The binder covers a patch on a DUF4347 domain-containing protein from Acetobacteraceae, where β-strand residues lie beside short helical stretches and their connecting loops. The starting design is a 64-residue minibinder that faces this surface with its second and third helices.

Target sequence: MQNAAETSRQLLVLDPRLEGWAKLLVDVEPDVAVLVLDPARDGLTQVADVAQEFGDLTAIHIAGHGTPGRLRLGSIMLDAETLPSRADELAQLGAGLAAGGALLLWGADIGQGALGARFIAALSRAVGRDVAAAADRTGPAKLGGSWNLDMVSGRVDAHPFNAVRARTLEAHPVLLSAR

Starting binder: MTIEELKEKLKEYAVYFENMPESLKFTYKNILKYVSDNSDEPSLEEAIEALEAVLDQYKKEKEK

The predicted pose of the binder on its target:
Amino acid sequence: MQNAAETSRQLLVLDPRLEGWAKLLVDVEPDVAVLVLDPARDGLTQVADVAQEFGDLTAIHIAGHGTPGRLRLGSIMLDAETLPSRADELAQLGAGLAAGGALLLWGADIGQGALGARFIAALSRAVGRDVAAAADRTGPAKLGGSWNLDMVSGRVDAHPFNAVRARTLEAHPVLLSAR
Amino acid sequence: MTIEELKEKLKEYAVYFENMPESLKFTYKNILKYVSDNSDEPSLEEAIEALEAVLDQYKKEKEK
Repeated sequence: MQNAAETSRQLLVLDPRLEGWAKLLVDVEPDVAVLVLDPARDGLTQVADVAQEFGDLTAIHIAGHGTPGRLRLGSIMLDAETLPSRADELAQLGAGLAAGGALLLWGADIGQGALGARFIAALSRAVGRDVAAAADRTGPAKLGGSWNLDMVSGRVDAHPFNAVRARTLEAHPVLLSAR
Repeated sequence: MTIEELKEKLKEYAVYFENMPESLKFTYKNILKYVSDNSDEPSLEEAIEALEAVLDQYKKEKEK
């Protein structure tokens, strides 16, 4: 596909509890800034503050753990029932995304089933931007996973390959853990 | 890796820091914070791997 020449800004958020997280930094695209979460602190606060500092992000990618309808961010867990209590910080995170920008959740299973669909829809409303997540295993095809984020709240044109080259993601040594 | 070996790696990266693009500067600082917060050998090894990836990316971009 041919793209017009343009500069974009992306944020890649890494949970350092992920096996091999440092390997994801190989071949990141030049417009990507990487945040390594402090797992002992509130991760939503960390991401929202950085997103606000950057502004106009075309995508925020979160490489972290989850289960159906649930996302772990540092020391906290988000699901459809906890989102209302975090509304201000979720709006802050979304304000860091440009119009048309998206939030991509790489964690396996987050988008799975009715719980996943409900969570993704609620999260999208709270951040005010479209959200994509995986309904199944995330990771290299050779390990039985996929990097396509197939549960979406609307239209998400961004893809994990926009942040990290496909060769690096498909060579990653493990699936991203669902737990 | 020893603390002294880590300091030598950080000196190498400091030479390039002021000229890094903003995204790489942010990433570099963030990895340094991870190093300061984690002292066990596997975490330090992962952090060095990450710093080397950042340096390699900068060098590739400078060659353009």

Every structure and outcome here is predicted by computation, and no binding has been measured. Each mutant is compared with the baseline, the best design so far, which stays in place unless a mutant outranks it. Changes always refer to the binder.

## Mutant 1

In p.Lys60Tyr + p.Glu61Arg, both on helix 3, the original lysine forms a salt bridge with target Asp27 and the glutamate rests on target Pro30. The mutant ranks worse. Arg61 still meets Pro30, but Tyr60 finds no steady partner. Either the lost bridge or the reversed charge could be responsible.

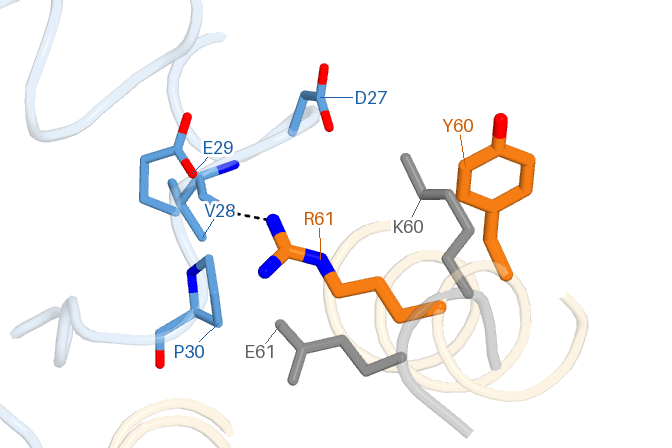
p.Lys60Tyr + p.Glu61Arg near target Asp27 and Pro30, with old side chains gray, new ones orange and target residues blue. Each close-up shows one of several predicted models, with close polar atoms joined by dashes; the description keeps to bonds found in a majority of the models.

## Mutant 2

p.Ser23Val + p.Gln57Tyr replaces a helix 2 serine that touches target Ala33 and hydrogen-bonds to the Pro30 backbone, and a helix 3 glutamine that grazes target Asp27, Val28 and Pro30. This pair ranks worse. Val23 lies against target Arg9, Val32 and Ala33, and Tyr57 against Pro30. The added bulk may fit poorly at either site.

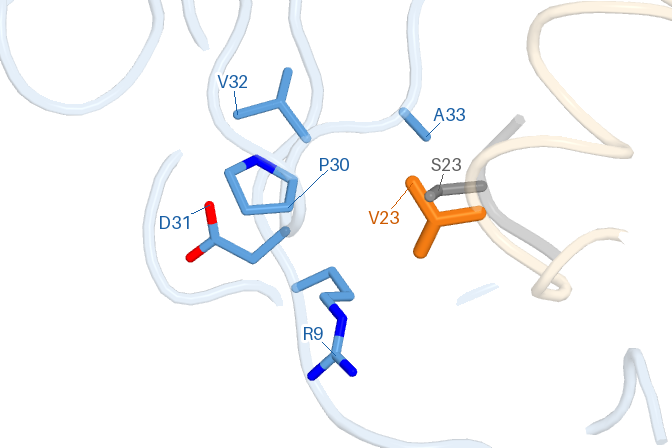
p.Ser23Val beside target Arg9, Val32 and Ala33.

## Mutant 3

p.Glu46Gln + p.Lys60Tyr alters the helix 3 glutamate that contacts and hydrogen-bonds to target Trp21, along with the lysine paired with target Asp27. The ranking holds level. Gln46 keeps both interactions, as an amide can, while Tyr60 only brushes target Arg165. The Asp27 bridge thus looks dispensable, which casts suspicion on Arg61 in mutant 1.

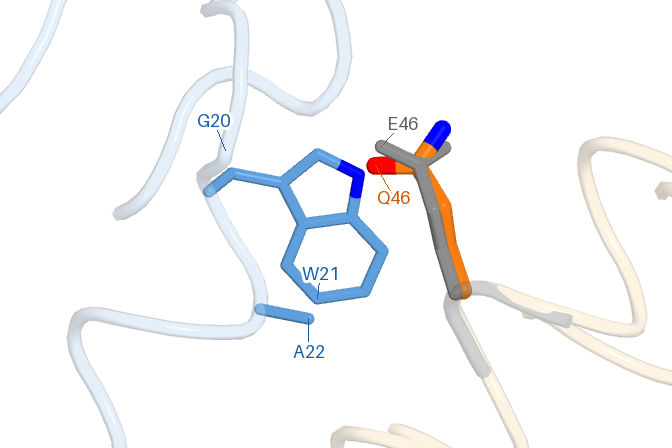
p.Glu46Gln beside target Trp21.

## Mutant 4

p.Asn30Ser + p.Tyr34Phe lies on helix 2. Asn30 touches target Leu35 and Val36 and hydrogen-bonds to the Val36 backbone, while Tyr34 sits against target Pro16, Trp21 and Val36. The result ranks better and becomes the baseline.

Ser30 keeps the backbone bond with a shorter side chain, and Phe34 keeps all three neighbors, though binder Lys33 now approaches the like-charged target Arg41. Serine may fit the strand more easily, or the nonpolar patch may prefer a ring without a hydroxyl; the two effects cannot be separated.

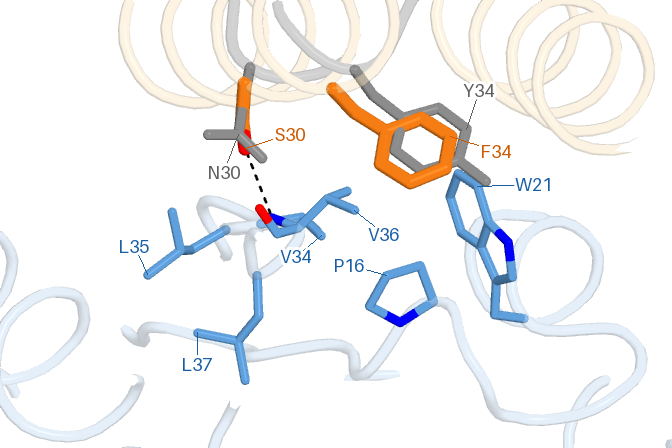
p.Asn30Ser + p.Tyr34Phe among target Pro16, Trp21, Leu35 and Val36.

## Mutant 5

p.Asp37Asn + p.Ala53Gly changes a helix 2 aspartate close to the like-charged target Asp38, and a helix 3 alanine resting on target Leu25 and Val26. It ranks about the same. Asn37 hydrogen-bonds to Asp38, while Gly53 hardly reaches Leu25. A gain and a loss may cancel, or neither may matter much.

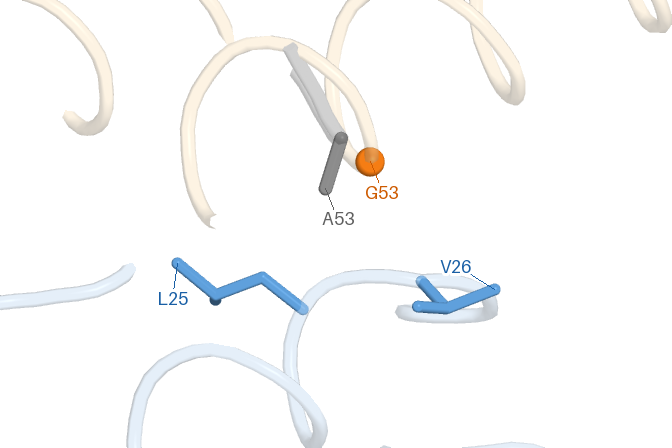
p.Ala53Gly beside target Leu25 and Val26.

## Mutant 6

In p.Ser30Phe + p.Glu49Gly, the serine is the one bonded to the target Val36 backbone. The glutamate, on helix 3, touches target Ala22 and forms a salt bridge with Lys23. This mutant ranks far worse, and the binder cannot be placed reliably. A ring probably crowds the strand, while glycine gives up the bridge and may loosen the helix.

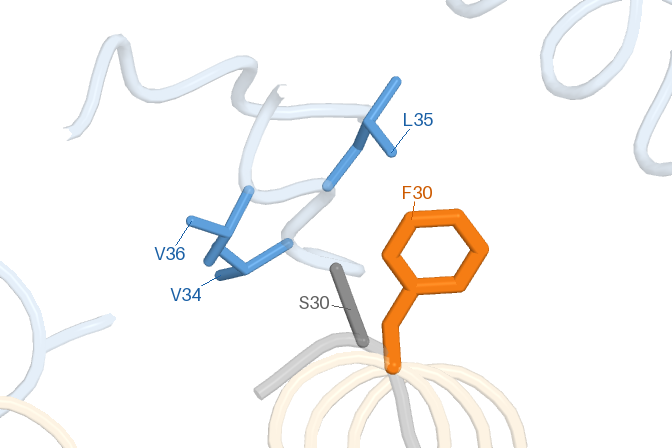
p.Ser30Phe with target Val34, Leu35 and Val36.

## Mutant 7

p.Ser23Pro + p.Asp37Ser revisits the serine bonded to the target Pro30 backbone and the aspartate near target Asp38. It ranks better, and both changes join the baseline.

Pro23 trades the hydrogen bond for nonpolar contact with target Val32 and Ala33, and Ser37 only skims Asp38. Binder Lys33 leaves target Arg41, and Glu61 eases off Pro30. Proline may steady the start of helix 2, and serine removes a repulsion, although removing that charge in mutant 5 brought no net gain. Neither change is isolated.

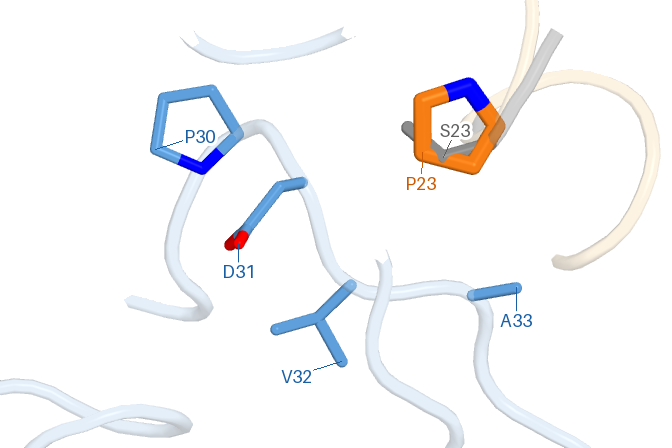
p.Ser23Pro beside target Pro30, Val32 and Ala33.

## Mutant 8

p.Phe26Met + p.Glu46Gln changes the helix 2 ring nestled among target Ala33, Val34, Leu35, Val50 and Phe54, plus the glutamate on target Trp21. The design ranks worse. Both replacements keep the same partners, so contacts alone do not explain this. Since Gln46 was tolerated in mutant 3, methionine is the likelier cause, perhaps filling the hollow less snugly than a rigid ring.

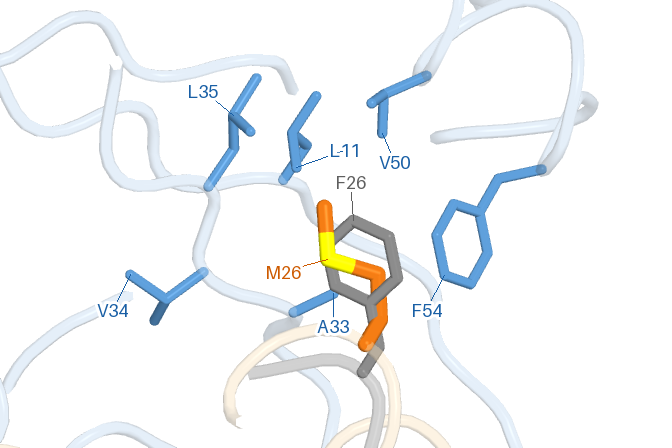
p.Phe26Met among target Ala33, Leu35, Val50 and Phe54.

## Mutant 9

p.Ile48Glu + p.Lys64Gln affects helix 3 and the binder's tail, at positions without steady target contact. The ranking is essentially unchanged. Neither new residue engages the target, which probably explains the indifference.

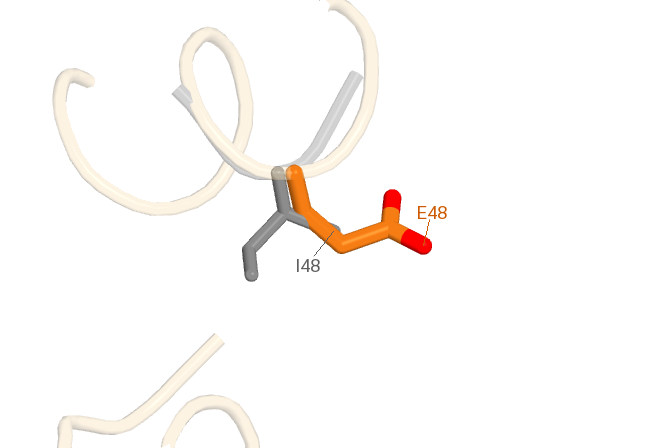
p.Ile48Glu, with no target residue close enough to draw.

## Mutant 10

p.Phe34His + p.Ala47Glu replaces the ring on target Pro16, Trp21 and Val36, and a helix 3 alanine at the fringe of Trp21. It ranks worse. His34 keeps those neighbors, Glu47 leans on Trp21, and binder Glu46 gains a bond to the target Gly20 backbone. Both changes bring polarity to a hydrophobic patch, where shedding water is likely costly.

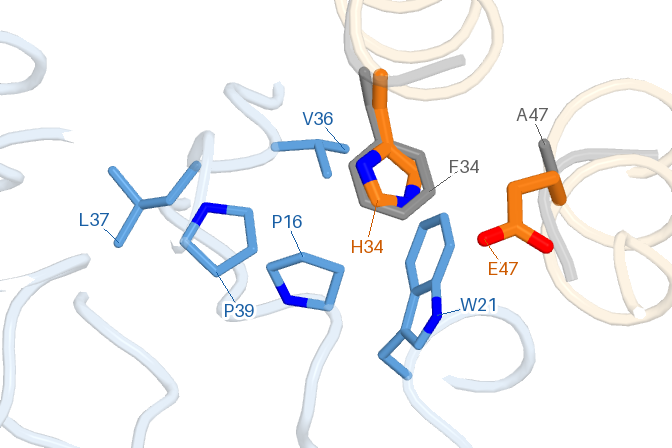
p.Phe34His + p.Ala47Glu around target Pro16, Trp21 and Val36.

## Mutant 11

In p.Thr27Trp + p.Glu46Val, the helix 2 threonine touches target Val34 and hydrogen-bonds to its backbone, and the glutamate bonds to target Trp21. The mutant ranks far worse, with no dependable binding position predicted. Tryptophan is plausibly too large beside the strand, and valine's side chain cannot hydrogen-bond.

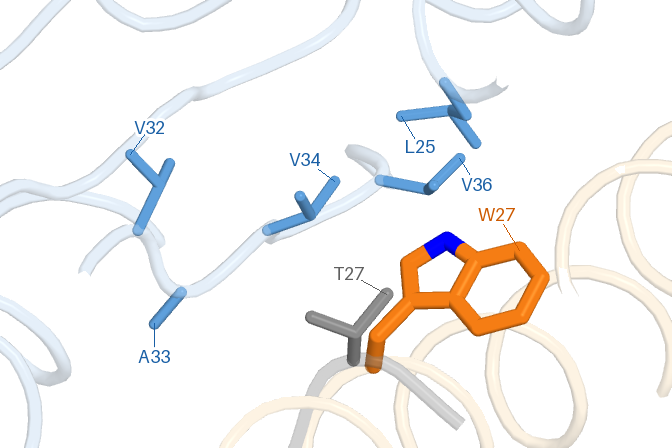
p.Thr27Trp with target Leu25, Val34 and Val36.

## Mutant 12

p.Pro21Ser + p.Pro42Glu removes prolines from a loop and from helix 3, neither in steady contact with the target. The two designs rank alike. The replacements also stay clear, and binder Pro23 merely shifts from target Val32 to Asp31, so neither replaced proline seems essential.

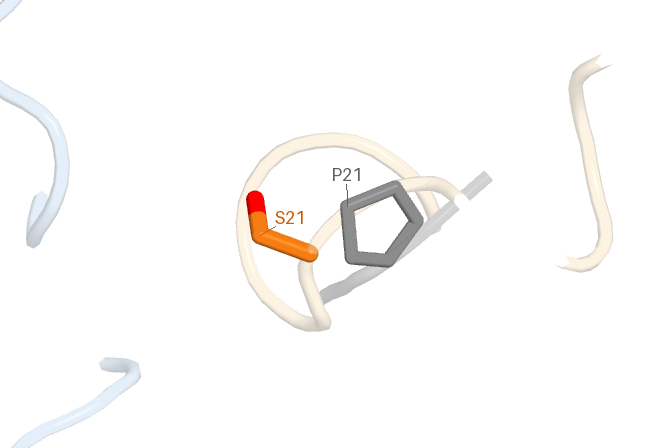
p.Pro21Ser, with no target residue in drawing range.

## Mutant 13

p.Leu6Phe + p.Ala53Ile enlarges a helix 1 residue away from the interface and the alanine on target Leu25. It ranks on a par with the baseline. Ile53 reaches both Leu25 and Val26, and binder Ser37 and Asn38 pick up target Asp38 and Pro39, respectively. Position 53 apparently has room for more bulk without rewarding it.

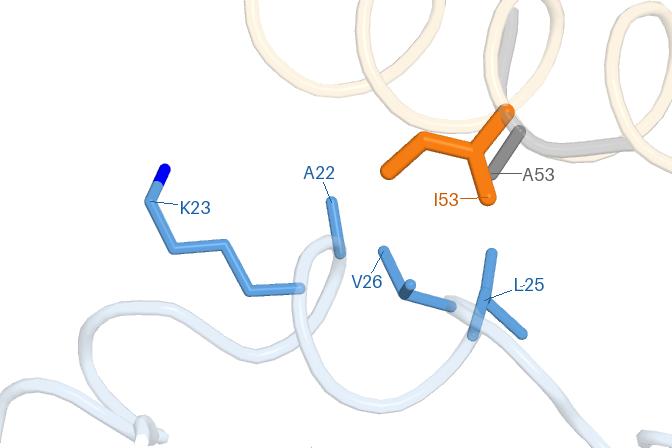
p.Ala53Ile beside target Leu25 and Val26.

## Mutant 14

p.Leu55Ile + p.Glu61Leu changes two helix 3 residues: Leu55 has no steady target partner, and Glu61 just grazes target Pro30. The ranking hardly moves. Neither replacement holds a contact, though binder Gln57 gains a bond to the target Leu25 backbone. This end of the helix seems to contribute little.

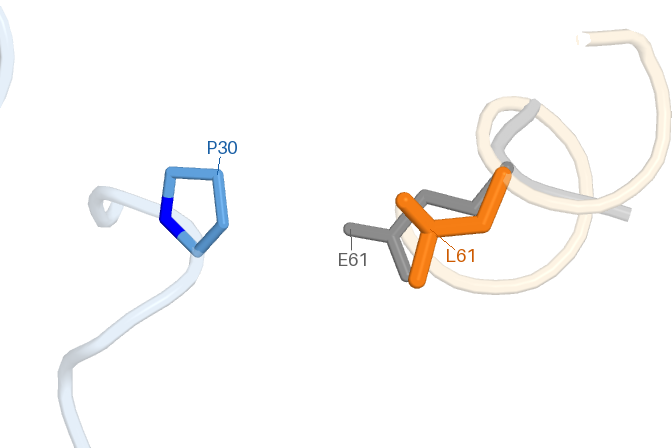
p.Glu61Leu near target Pro30.

## Mutant 15

p.Phe26Met + p.Glu49Ser alters the ring in the hydrophobic hollow and the glutamate that meets target Ala22 and Lys23. This combination ranks far worse. Met26 loses target Val34, Ser49 has no steady partner, and binder Glu46 moves its hydrogen bonding to the target Trp21 and Ala22 backbone. The drop exceeds that of mutant 8, which also has Met26, suggesting that Glu49 matters.

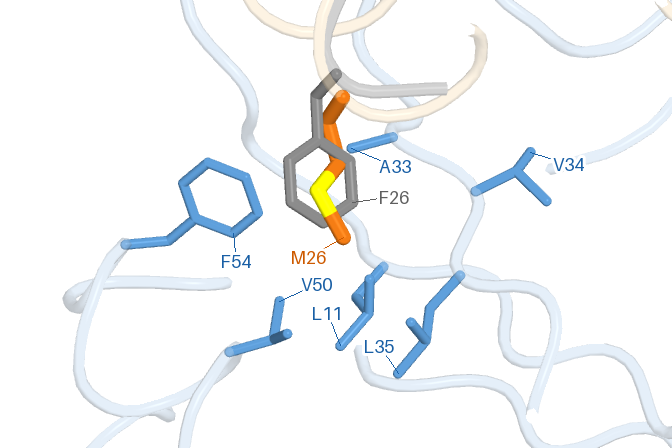
p.Phe26Met with target Val34, Leu35, Val50 and Phe54.

## Mutant 16

p.Phe26Val + p.Glu46Val changes the same ring and the glutamate bonded to target Trp21. It ranks far worse. Val26 reaches only target Ala33 and Phe54, and Val46 touches Trp21 without a hydrogen bond. An underfilled hollow and the missing bond probably both count.

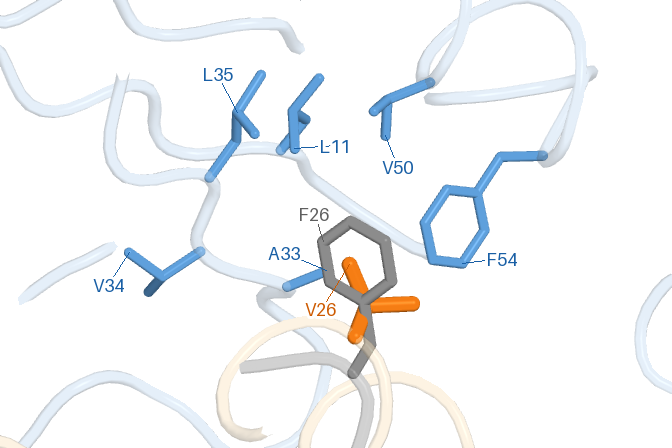
p.Phe26Val with target Ala33, Val50 and Phe54.

## Mutant 17

p.Glu49Ala + p.Ala53Glu swaps the glutamate paired with target Lys23 and the alanine on target Leu25. The swap ranks far worse. Ala49 loses contact, Glu53 lies on target Val26, and binder Glu46 loses its bond to Trp21. Moved one helical turn, the charge fails to restore the bridge and sits on a nonpolar surface, likely a double penalty.

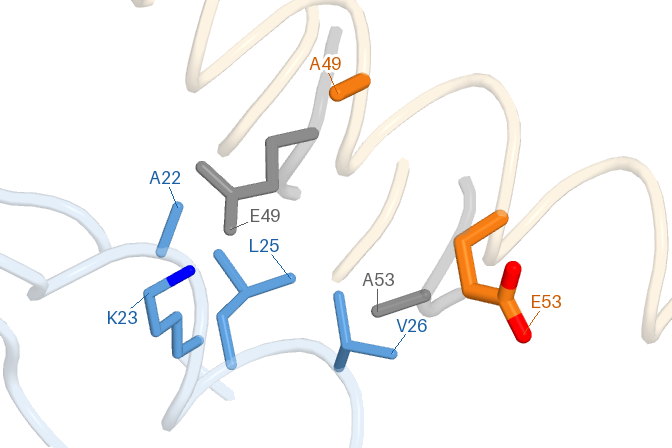
p.Glu49Ala + p.Ala53Glu facing target Ala22, Lys23, Leu25 and Val26.

## Mutant 18

p.Ile31Met + p.Glu49Ile replaces a helix 2 isoleucine lightly touching target Leu25 and Val36, and the glutamate bridging to target Lys23. The mutant ranks worse. Met31 presses against target Trp21, Leu25 and Val36, but Ile49 makes no steady contact. The binder shifts, its Glu46 and Ala50 leaving Trp21 as Ser43 and Ala47 move in. The lost bridge or a wedging methionine could drive this shift.

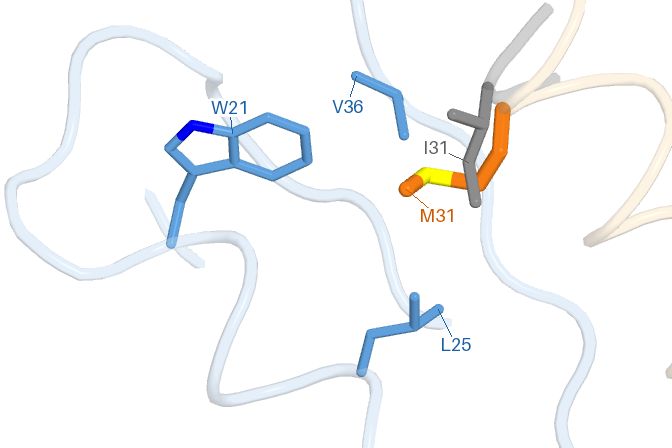
p.Ile31Met among target Trp21, Leu25 and Val36.

## The final design and its interface

The best design overall is mutant 7, carrying p.Ser23Pro + p.Asn30Ser + p.Tyr34Phe + p.Asp37Ser. It ranks far better than the start, and its interface is predicted with confidence.

Final binder: MTIEELKEKLKEYAVYFENMPEPLKFTYKSILKFVSSNSDEPSLEEAIEALEAVLDQYKKEKEK

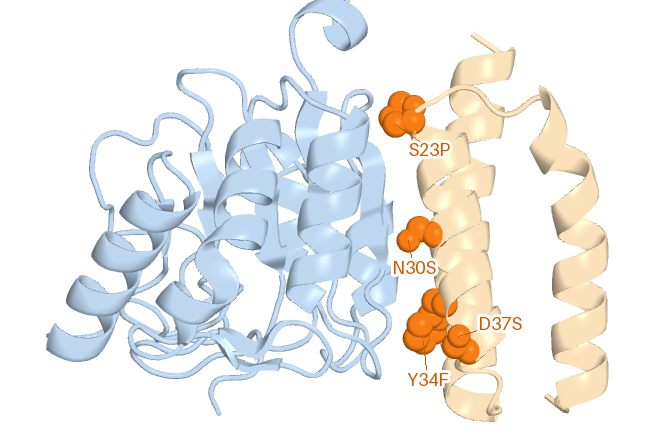
The final complex, with the target pale blue, the binder pale orange and side chains that differ from the start as orange spheres.

Because changes came in pairs, preferences at single positions remain inferences. On binder helix 2, the predictions favor phenylalanine at 26, in the hollow by target Leu35, Val50 and Phe54, and at 34, against target Pro16, Trp21 and Val36. Between them, small hydroxyl-bearing Thr27 and Ser30 bond to the target backbone at Val34 and Val36. Proline at 23 and an uncharged residue at 37 suit the ends.

On helix 3, they favor glutamate or glutamine at 46, bonding to target Trp21, and glutamate at 49, pairing with target Lys23. Alanines at 50 and 53 rest on the neighboring nonpolar surface, with some freedom of size at 53.

They argue against bulky rings at 27 or 30, smaller or floppier residues at 26, and polar or charged replacements at 34, 47 or 53. Above all, they favor keeping Glu49, since every mutant lacking it ranks worse.